# Nanobody substitutions against a Cupriavidus GYD family protein

The target is a GYD family protein from Cupriavidus sp. USMAHM13, possibly a single domain of it: MPTFIMLTRLNPDAVRSPSGLEQLEREAMKRVRQECPDVKWLNSYAVLGPCDYLDVFTASDIETAARVSTLIRTFGHAQTEIWTATEWDRFKEIVRTLPGPG

The starting nanobody is: DVQLVESGGGLVQAGGSLRVSCAASGRTFRIYYMGWFRQAPGKEREFVAAIRWSDGITYYADSVKGRFTISRDSAKNTVYLQMNSLKPEDTAVYYCAAIIPFRFPSPRDLDDYDYWGQGTQVTVSS

Structure prediction before any mutation:
């Protein structure tokens, strides 16, 4: 199954308390699990960078990844960005099949 | 991926004790919580107990608190549920489950568990 990385940035005005943030995120992710049950979540981090959360998951196709992203955005608290990713062993196979310079 | 295999289920008389175990294999370094759920015939799967892998903090359903003890052997990637003072209403299939890290994971919420075992039958006779 393809791997996706989801970057999430919280809207500045969406959450005003720590307990409110936790409750909102739990409700959003409950909805995602209900609507996208075949998604497998691999890693999740609260990060200190240009985004607030980084999550890694696998899904059957890009449409499923889009459903995840869109469901989270319908809660109005965050913006999301989805990257496709290739695991290292698979990428090494791709490189091995590339034509050489000679 | 994580695979979970339960063992130790069986038949026991009321008031007796039983210990079930769950061995994890695969990418076990991703496990954040391990827990036990149970499902009696005709009922919904319900939370029993959970343990946070990093520090061993435990959580129990009210119905089992004081009678059941969850513990772990991190070297063997195994979680145990010691069940004492068993009652007929404890009869159920007991499922091992694991949470990998996710936003605000809750050890009591069945929906937060990513991996599940096949279950082991525990039967308590009167």
């Amino acid at each position: 199954m393809p791997t996706f990385i989801m970057l999430t940035r919280l809207n500045p005005d969406a959450v005003r308390s720590p307990s409110g943030l936790e409750q909102l995120e739990r409700e959003a992710m409950k909805r995602v699990r209900q609507e996208c049950p075949d998604v497998k979540w691999l890693n999740s981090y609260a990060v200190l960078g240009p985004c607030d959360y980084l999550d890694v998951f696998t899904a059957s196709d890009i449409e499923t990844a889009a459903r995840v992203s869109t469901l989270i955005r319908t809660f109005g608290h965050a913006q999301t960005e989805i990257w496709t990713a290739t695991e290292w062993d698979r990428f090494k196979e791709i490189v091995r099949t590339l034509p050489g310079p000679g | 991926d994580v695979q979970l295999v339960e063992s130790g289920g069986g038949l026991v008389q009321a008031g007796g004790s039983l210990r079930v175990s769950c061995a994890a294999s695969g990418r076990t370094f991703r496990i954040y919580y391990m827990g036990w759920f149970r499902q009696a015939p005709g009922k919904e799967r319900e939370f029993v107990a959970a343990i946070r892998w990093s520090d061993g903090i435990t959580y129990y359903a009210d119905s089992v608190k004081g009678r059941f003890t969850i513990s772990r052997d991190s070297a063997k990637n195994t979680v145990y549920l010691q069940m004492n003072s068993l009652k007929p209403e404890d009869t159920a299939v007991y499922y091992c489950a694991a949470i990998i890290p996710f936003r605000f994971p809750s050890p009591r919420d069945l929906d937060d568990y990513d991996y599940w075992g096949q279950g082991t039958q525990v039967t308590v006779s009167s």

The target site spans helix residues Leu21, Glu22, Glu25, Arg26, Met29, Arg33 and Ile72, strand residues Met6, Thr8, Lys40 to Ser44, Tyr53 and Asp55, and loop residue Val39. All structures and effects on binding are computed, not measured.

Numbering is sequential along each chain, not by an antibody scheme. Substitutions are always in the nanobody: position 30 is in CDR1 and the others are in CDR3.

## Arginine 30 to asparagine, isoleucine 99 to leucine, phenylalanine 104 to tryptophan

The starting nanobody has no reliable placement, so the old residues have no assignable contacts. This design is far superior by the score and becomes the running best.

Trp104 lies against target Leu21, Glu22 and Glu25 and hydrogen-bonds to Tyr53, with a backbone hydrogen bond to Arg26. Asn30 hydrogen-bonds to the target's Leu42 backbone, while Leu99 makes no lasting contact. The new bonds plausibly anchor both loops, though no substitution is isolated.

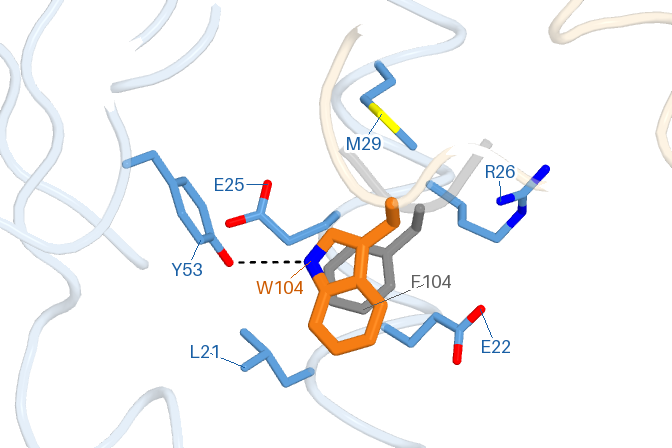
Phenylalanine 104 (old, gray) to tryptophan (new, orange), with target Leu21, Glu22, Glu25 and Tyr53 in blue. Only one of the repeated predictions is pictured each time, with dashes for its possible hydrogen bonds; the description keeps to bonds found in a majority of the models.

## Proline 101 to histidine, tryptophan 104 to aspartate, aspartate 112 to serine

Pro101 grazes the target from Trp41 to Ser44, Trp104 holds the contacts just described, and Asp112 forms a salt bridge with target Arg26. The modelled interface deteriorates sharply, leaving no dependable placement. Putting a carboxylate near two target glutamates and removing a salt bridge could both contribute.

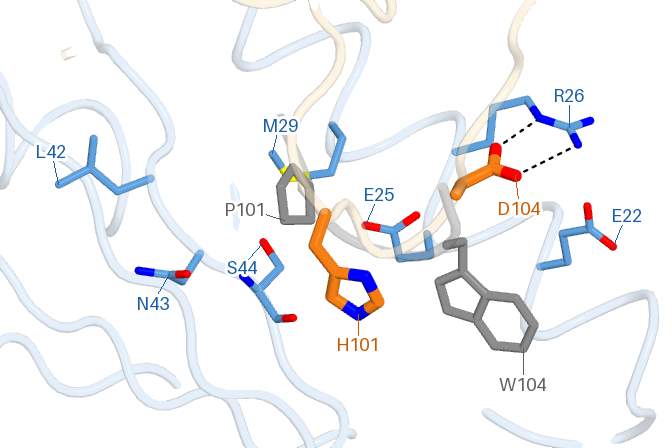
Tryptophan 104 to aspartate and proline 101 to histidine, with target Glu22, Glu25 and Leu42.

## Asparagine 30 to arginine, phenylalanine 102 to methionine

Asn30 bonds to the target's Leu42 backbone, and Phe102 rests against target Met29, Arg33 and Trp41. The modelled interaction gets weaker.

Arg30 bonds to the Trp41 backbone instead, Met102 only brushes Arg33 and Ser44, and nanobody Ile100 loses Leu42. A flexible chain probably fills this spot less well than a flat ring.

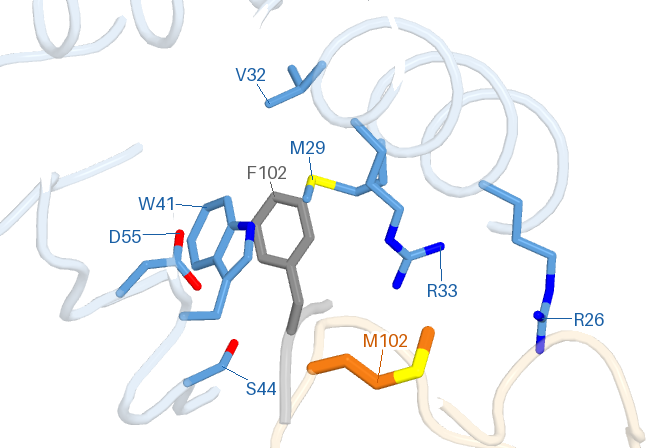
Phenylalanine 102 to methionine, with target Met29, Arg33 and Trp41.

## Phenylalanine 102 to tyrosine, serine 106 to aspartate

Phe102 sits against target Met29, Arg33 and Trp41, while Ser106 skims Arg26. The score is essentially unchanged, and the running best stays. Both new residues keep the old contacts, suggesting room for a hydroxyl at 102.

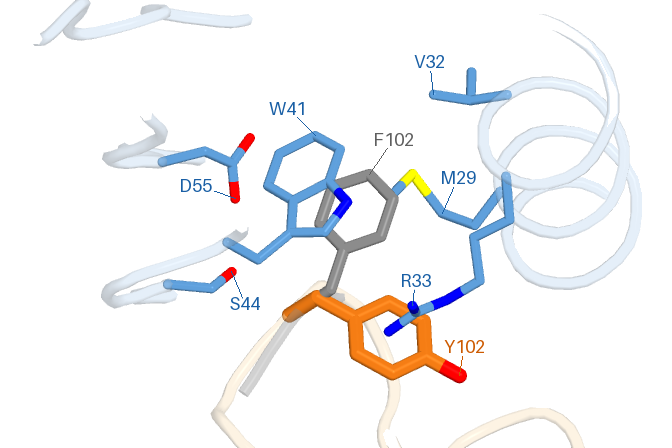
Phenylalanine 102 to tyrosine, with target Met29, Arg33 and Trp41.

## Arginine 103 to serine, tryptophan 104 to tyrosine

Arg103 forms salt bridges with target Glu25 and Asp55, hydrogen-bonds to Thr8, lies along Met29 and Tyr53, and has a backbone bond to Ser44. Trp104 covers the neighbouring helix.

This pair is predicted to destabilize the complex severely, and no clear binding mode remains. Serine lacks the reach and charge to engage the acidic pair, and tyrosine may fit poorly too.

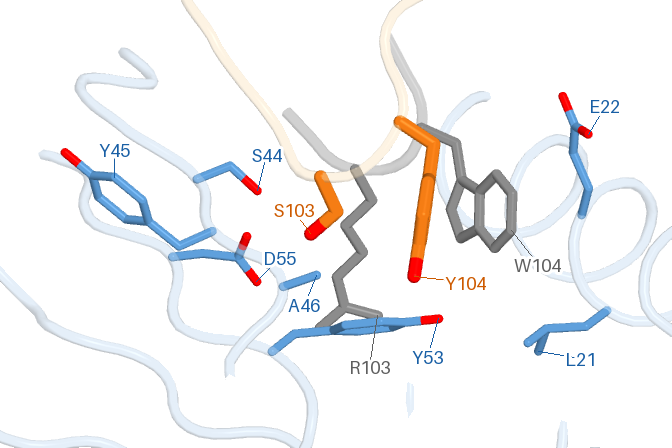
Arginine 103 to serine and tryptophan 104 to tyrosine, laid onto the earlier design's pose, with target Glu22, Tyr53 and Asp55.

## Asparagine 30 to arginine, tryptophan 104 to phenylalanine

Asn30 hydrogen-bonds to the target's Leu42 backbone, and Trp104 to target Tyr53. The design is inferior by the score.

Phe104 keeps the helix contacts but, lacking a ring NH, loses the Tyr53 bond. Arg30 bonds to the Trp41 backbone and leans on Leu42, while nanobody Ile100 loses Leu42 and Arg103 its Ser44 bond. Either substitution could be responsible.

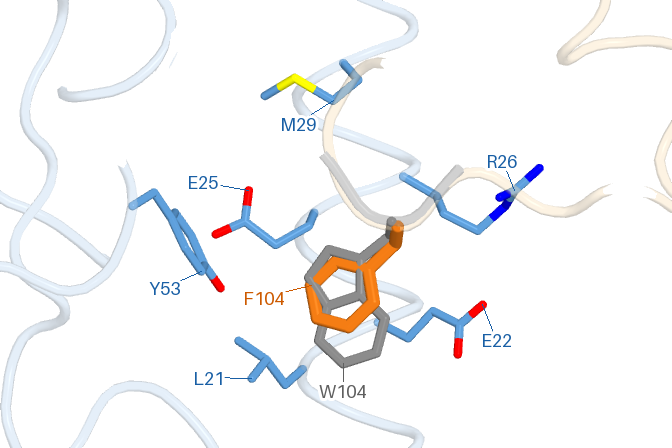
Tryptophan 104 to phenylalanine, with target Leu21, Glu25 and Tyr53.

## Arginine 103 to lysine, aspartate 112 to asparagine, aspartate 114 to glutamate

All three old residues form salt bridges with the target: Arg103 with Glu25 and Asp55, Asp112 with Arg26, and Asp114 with Arg33. The modelled interaction gets much weaker, and the nanobody's position becomes uncertain. These conservative substitutions alter reach or charge at every one of those bridges.

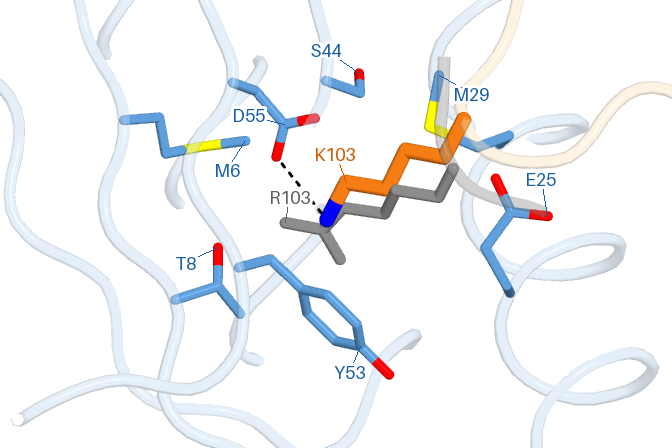
Arginine 103 to lysine, with target Thr8, Glu25 and Asp55.

## Proline 101 to glutamate, tryptophan 104 to tyrosine

Pro101 lightly meets the target strand, and Trp104 lies on target Leu21, Glu22 and Glu25. By the score this design is far inferior, with no trustworthy placement. Losing proline may loosen the loop, and tyrosine may not reproduce the indole's bonding geometry.

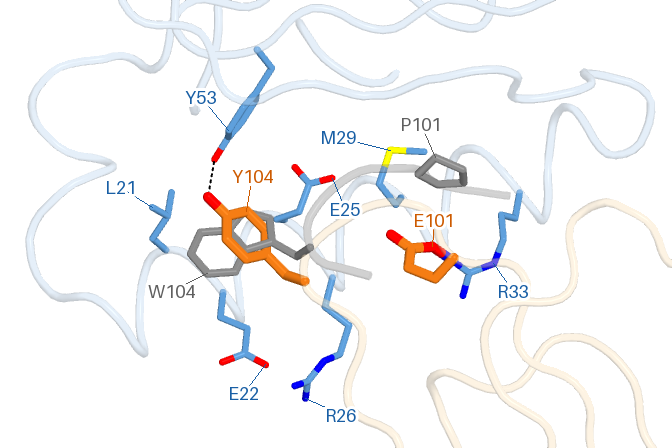
Tryptophan 104 to tyrosine and proline 101 to glutamate, with target Leu21, Glu25 and Tyr53.

## Phenylalanine 102 to tyrosine, arginine 103 to lysine

Phe102 contacts target Met29, Arg33 and Trp41, and Arg103 bridges Glu25 and Asp55. The modelled interface deteriorates greatly and loses its defined arrangement.

Tyr102 is tolerated in an earlier design, so lysine is the likely cause. Its amine probably cannot span the partners of arginine's broad guanidinium group.

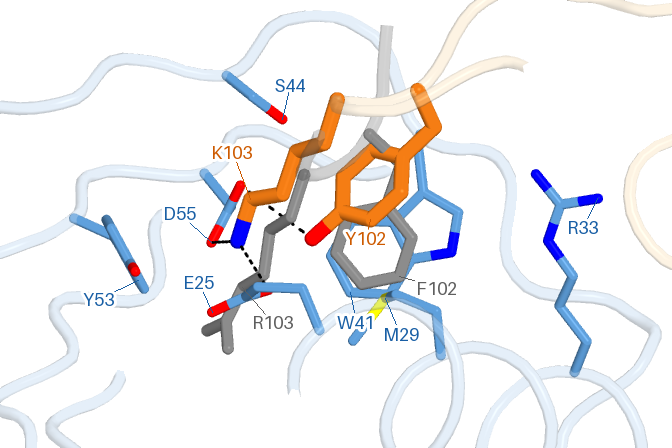
Arginine 103 to lysine and phenylalanine 102 to tyrosine, with target Glu25, Trp41 and Asp55.

## Proline 101 to arginine, serine 106 to glutamate

Pro101 touches the target strand faintly, as Ser106 does target Arg26. The pair is predicted to destabilize the complex.

Arg101 makes only glancing contacts with the strand. Glu106 reaches Arg26 but also nears Glu22, where like charges may repel. A new contact between nanobody Asp111 and target Lys30 does not compensate.

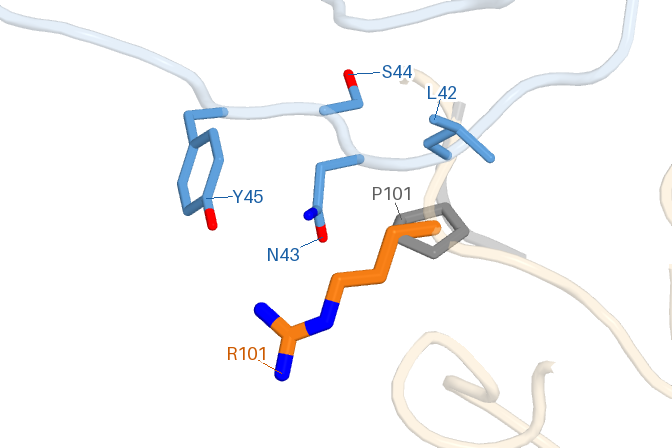
Proline 101 to arginine, with target Leu42 to Tyr45.

## Proline 101 to serine, aspartate 114 to glutamate

Pro101 borders the target strand, and Asp114 pairs with target Arg33. The modelled interaction becomes far weaker, with no settled placement. Proline's slight contacts hardly explain this, but a floppier loop or an overlong acid might.

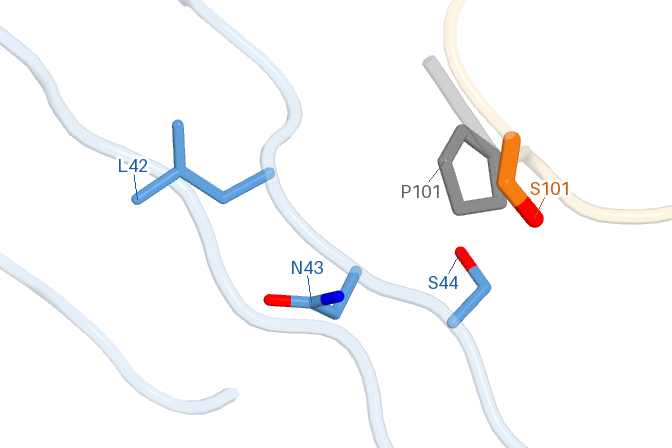
Proline 101 to serine, with target Leu42, Asn43 and Ser44.

## Proline 101 to tyrosine, tyrosine 115 to leucine

Both old residues make marginal contacts, Pro101 with the target strand and Tyr115 with target Lys40. The design is much inferior by the score and cannot be placed reliably. Small, large and charged replacements for Pro101 have all accompanied losses, which suggests that it shapes the loop.

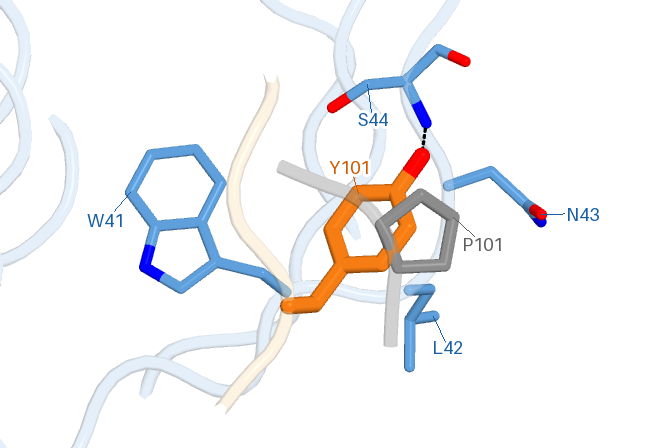
Proline 101 to tyrosine, with target Trp41 to Ser44.

## Isoleucine 100 to glutamine, phenylalanine 102 to tyrosine

Ile100 rests on target Leu42, and Phe102 on Met29, Arg33 and Trp41. The modelled interface improves, making this the running best.

Gln100 lies against Trp41 and hydrogen-bonds to its backbone, while Tyr102 adds a bond to Arg33. Nanobody Pro101 settles onto Trp41 and Leu42, and Asp111 gains a backbone bond to Arg33, although the Asn30–Leu42 and Trp104–Arg26 bonds disappear. Tyr102 brings no gain in its earlier pairing with Asp106, so glutamine's amide probably helps, alone or with tyrosine.

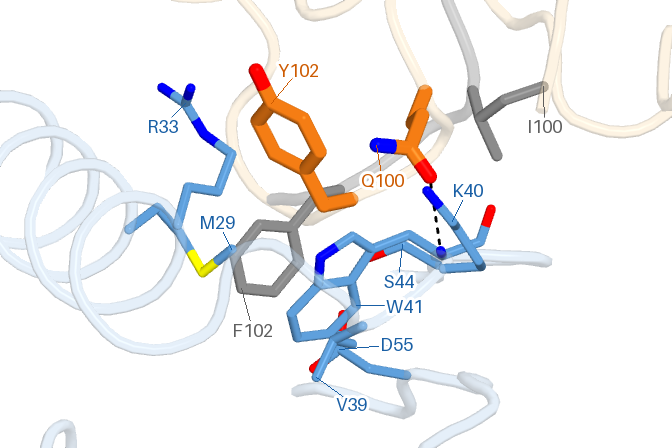
Phenylalanine 102 to tyrosine and isoleucine 100 to glutamine, with target Met29, Arg33 and Trp41.

## Proline 105 to alanine, serine 106 to aspartate

Pro105 has no persistent target contact, and Ser106 grazes target Arg26. These substitutions are predicted to stabilize the complex, and both are carried into the running best.

Ala105 and Asp106 only brush Arg26. However, the Asn30–Leu42 and Trp104–Arg26 bonds return, while Trp104 keeps its Tyr53 bond with less close packing. A small loop adjustment may explain the gain.

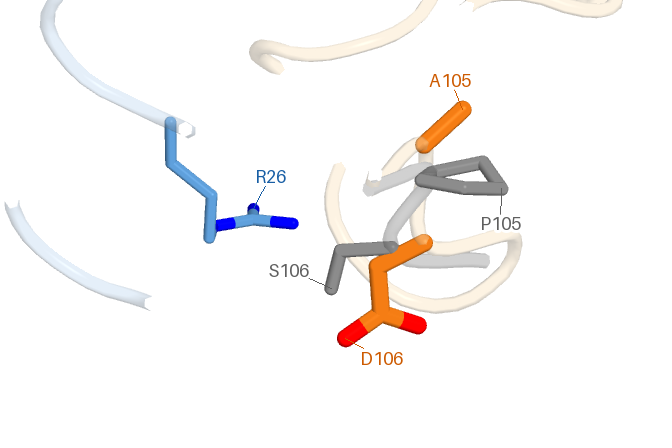
Serine 106 to aspartate and proline 105 to alanine, with target Arg26.

## Glutamine 100 to leucine, tryptophan 104 to phenylalanine, aspartate 106 to serine

Gln100 bonds to the target's Trp41 backbone, Trp104 bonds to Tyr53, and Asp106 skims Arg26. The modelled interface deteriorates substantially.

Leu100 and Phe104 keep their packing but lose those hydrogen bonds, and Ser106 still skims Arg26. Nanobody Asp1 and Tyr115 release target Lys40 and Pro101 loses Trp41, though Asp109 gains a salt bridge with Lys30. Nonpolar contact alone seems insufficient here.

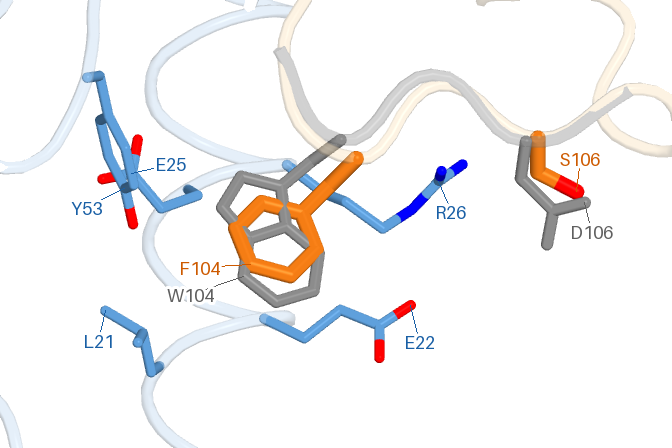
Tryptophan 104 to phenylalanine and aspartate 106 to serine, with target Glu25, Arg26 and Tyr53.

## Tyrosine 102 to tryptophan, aspartate 114 to asparagine

Both old residues engage target Arg33, Tyr102 by a hydrogen bond and Asp114 by a salt bridge. The modelled interaction gets much weaker.

Trp102 leaves Arg33 for Met6, Asp55 and Ile72, and Asn114 scarcely reaches it. Nanobody Arg103 loses Met29 and Pro101 loses Trp41, while Phe29 gains target Leu42 and Asp111 bridges to Lys30. The weakened hold on Arg33 probably outweighs the additions.

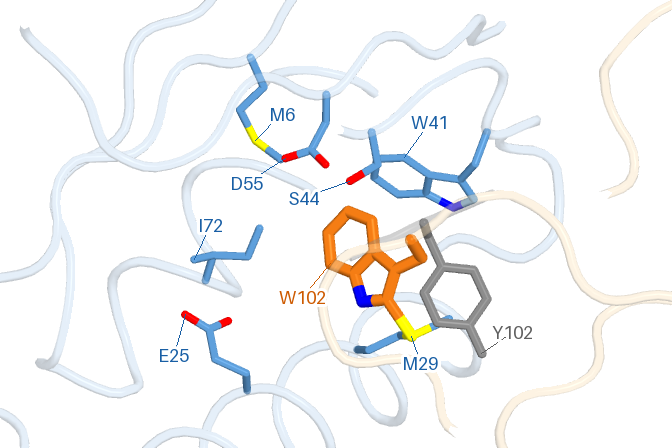
Tyrosine 102 to tryptophan, with target Met6, Met29, Trp41 and Ile72.

## What the target favors

The best design overall carries Asn30, Leu99, Gln100, Tyr102, Trp104, Ala105 and Asp106, and is far superior to the start by the score, with a confidently modelled interface: DVQLVESGGGLVQAGGSLRVSCAASGRTFNIYYMGWFRQAPGKEREFVAAIRWSDGITYYADSVKGRFTISRDSAKNTVYLQMNSLKPEDTAVYYCAALQPYRWADPRDLDDYDYWGQGTQVTVSS

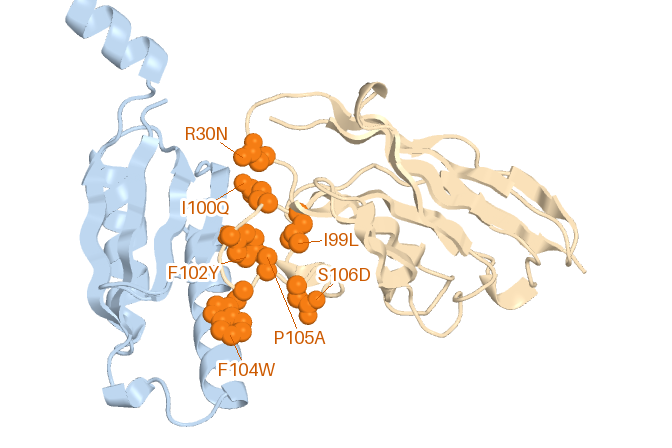
The final complex, with the target pale blue, the nanobody pale orange and side chains that differ from the start as orange spheres.

The predictions favor a CDR3 core of arginine at 103 for target Glu25 and Asp55, tryptophan at 104 for the helix and Tyr53, and a tyrosine-sized ring at 102 for Met29, Arg33 and Trp41. They also favor proline at 101 and amides at 30 and 100 that bond to the backbone of the target strand. Around this core, nanobody Asp109 and Asp112 pair with target Arg26, Asp114 with Arg33, and Asp1 and Tyr115 with Lys40.

The predictions argue against replacing Pro101, Arg103 or Trp104, even with similar residues, and against arginine at 30, methionine or tryptophan at 102, glutamate at 106, or altering Asp112 and Asp114. Because every design combines substitutions, these preferences for individual positions remain inferences.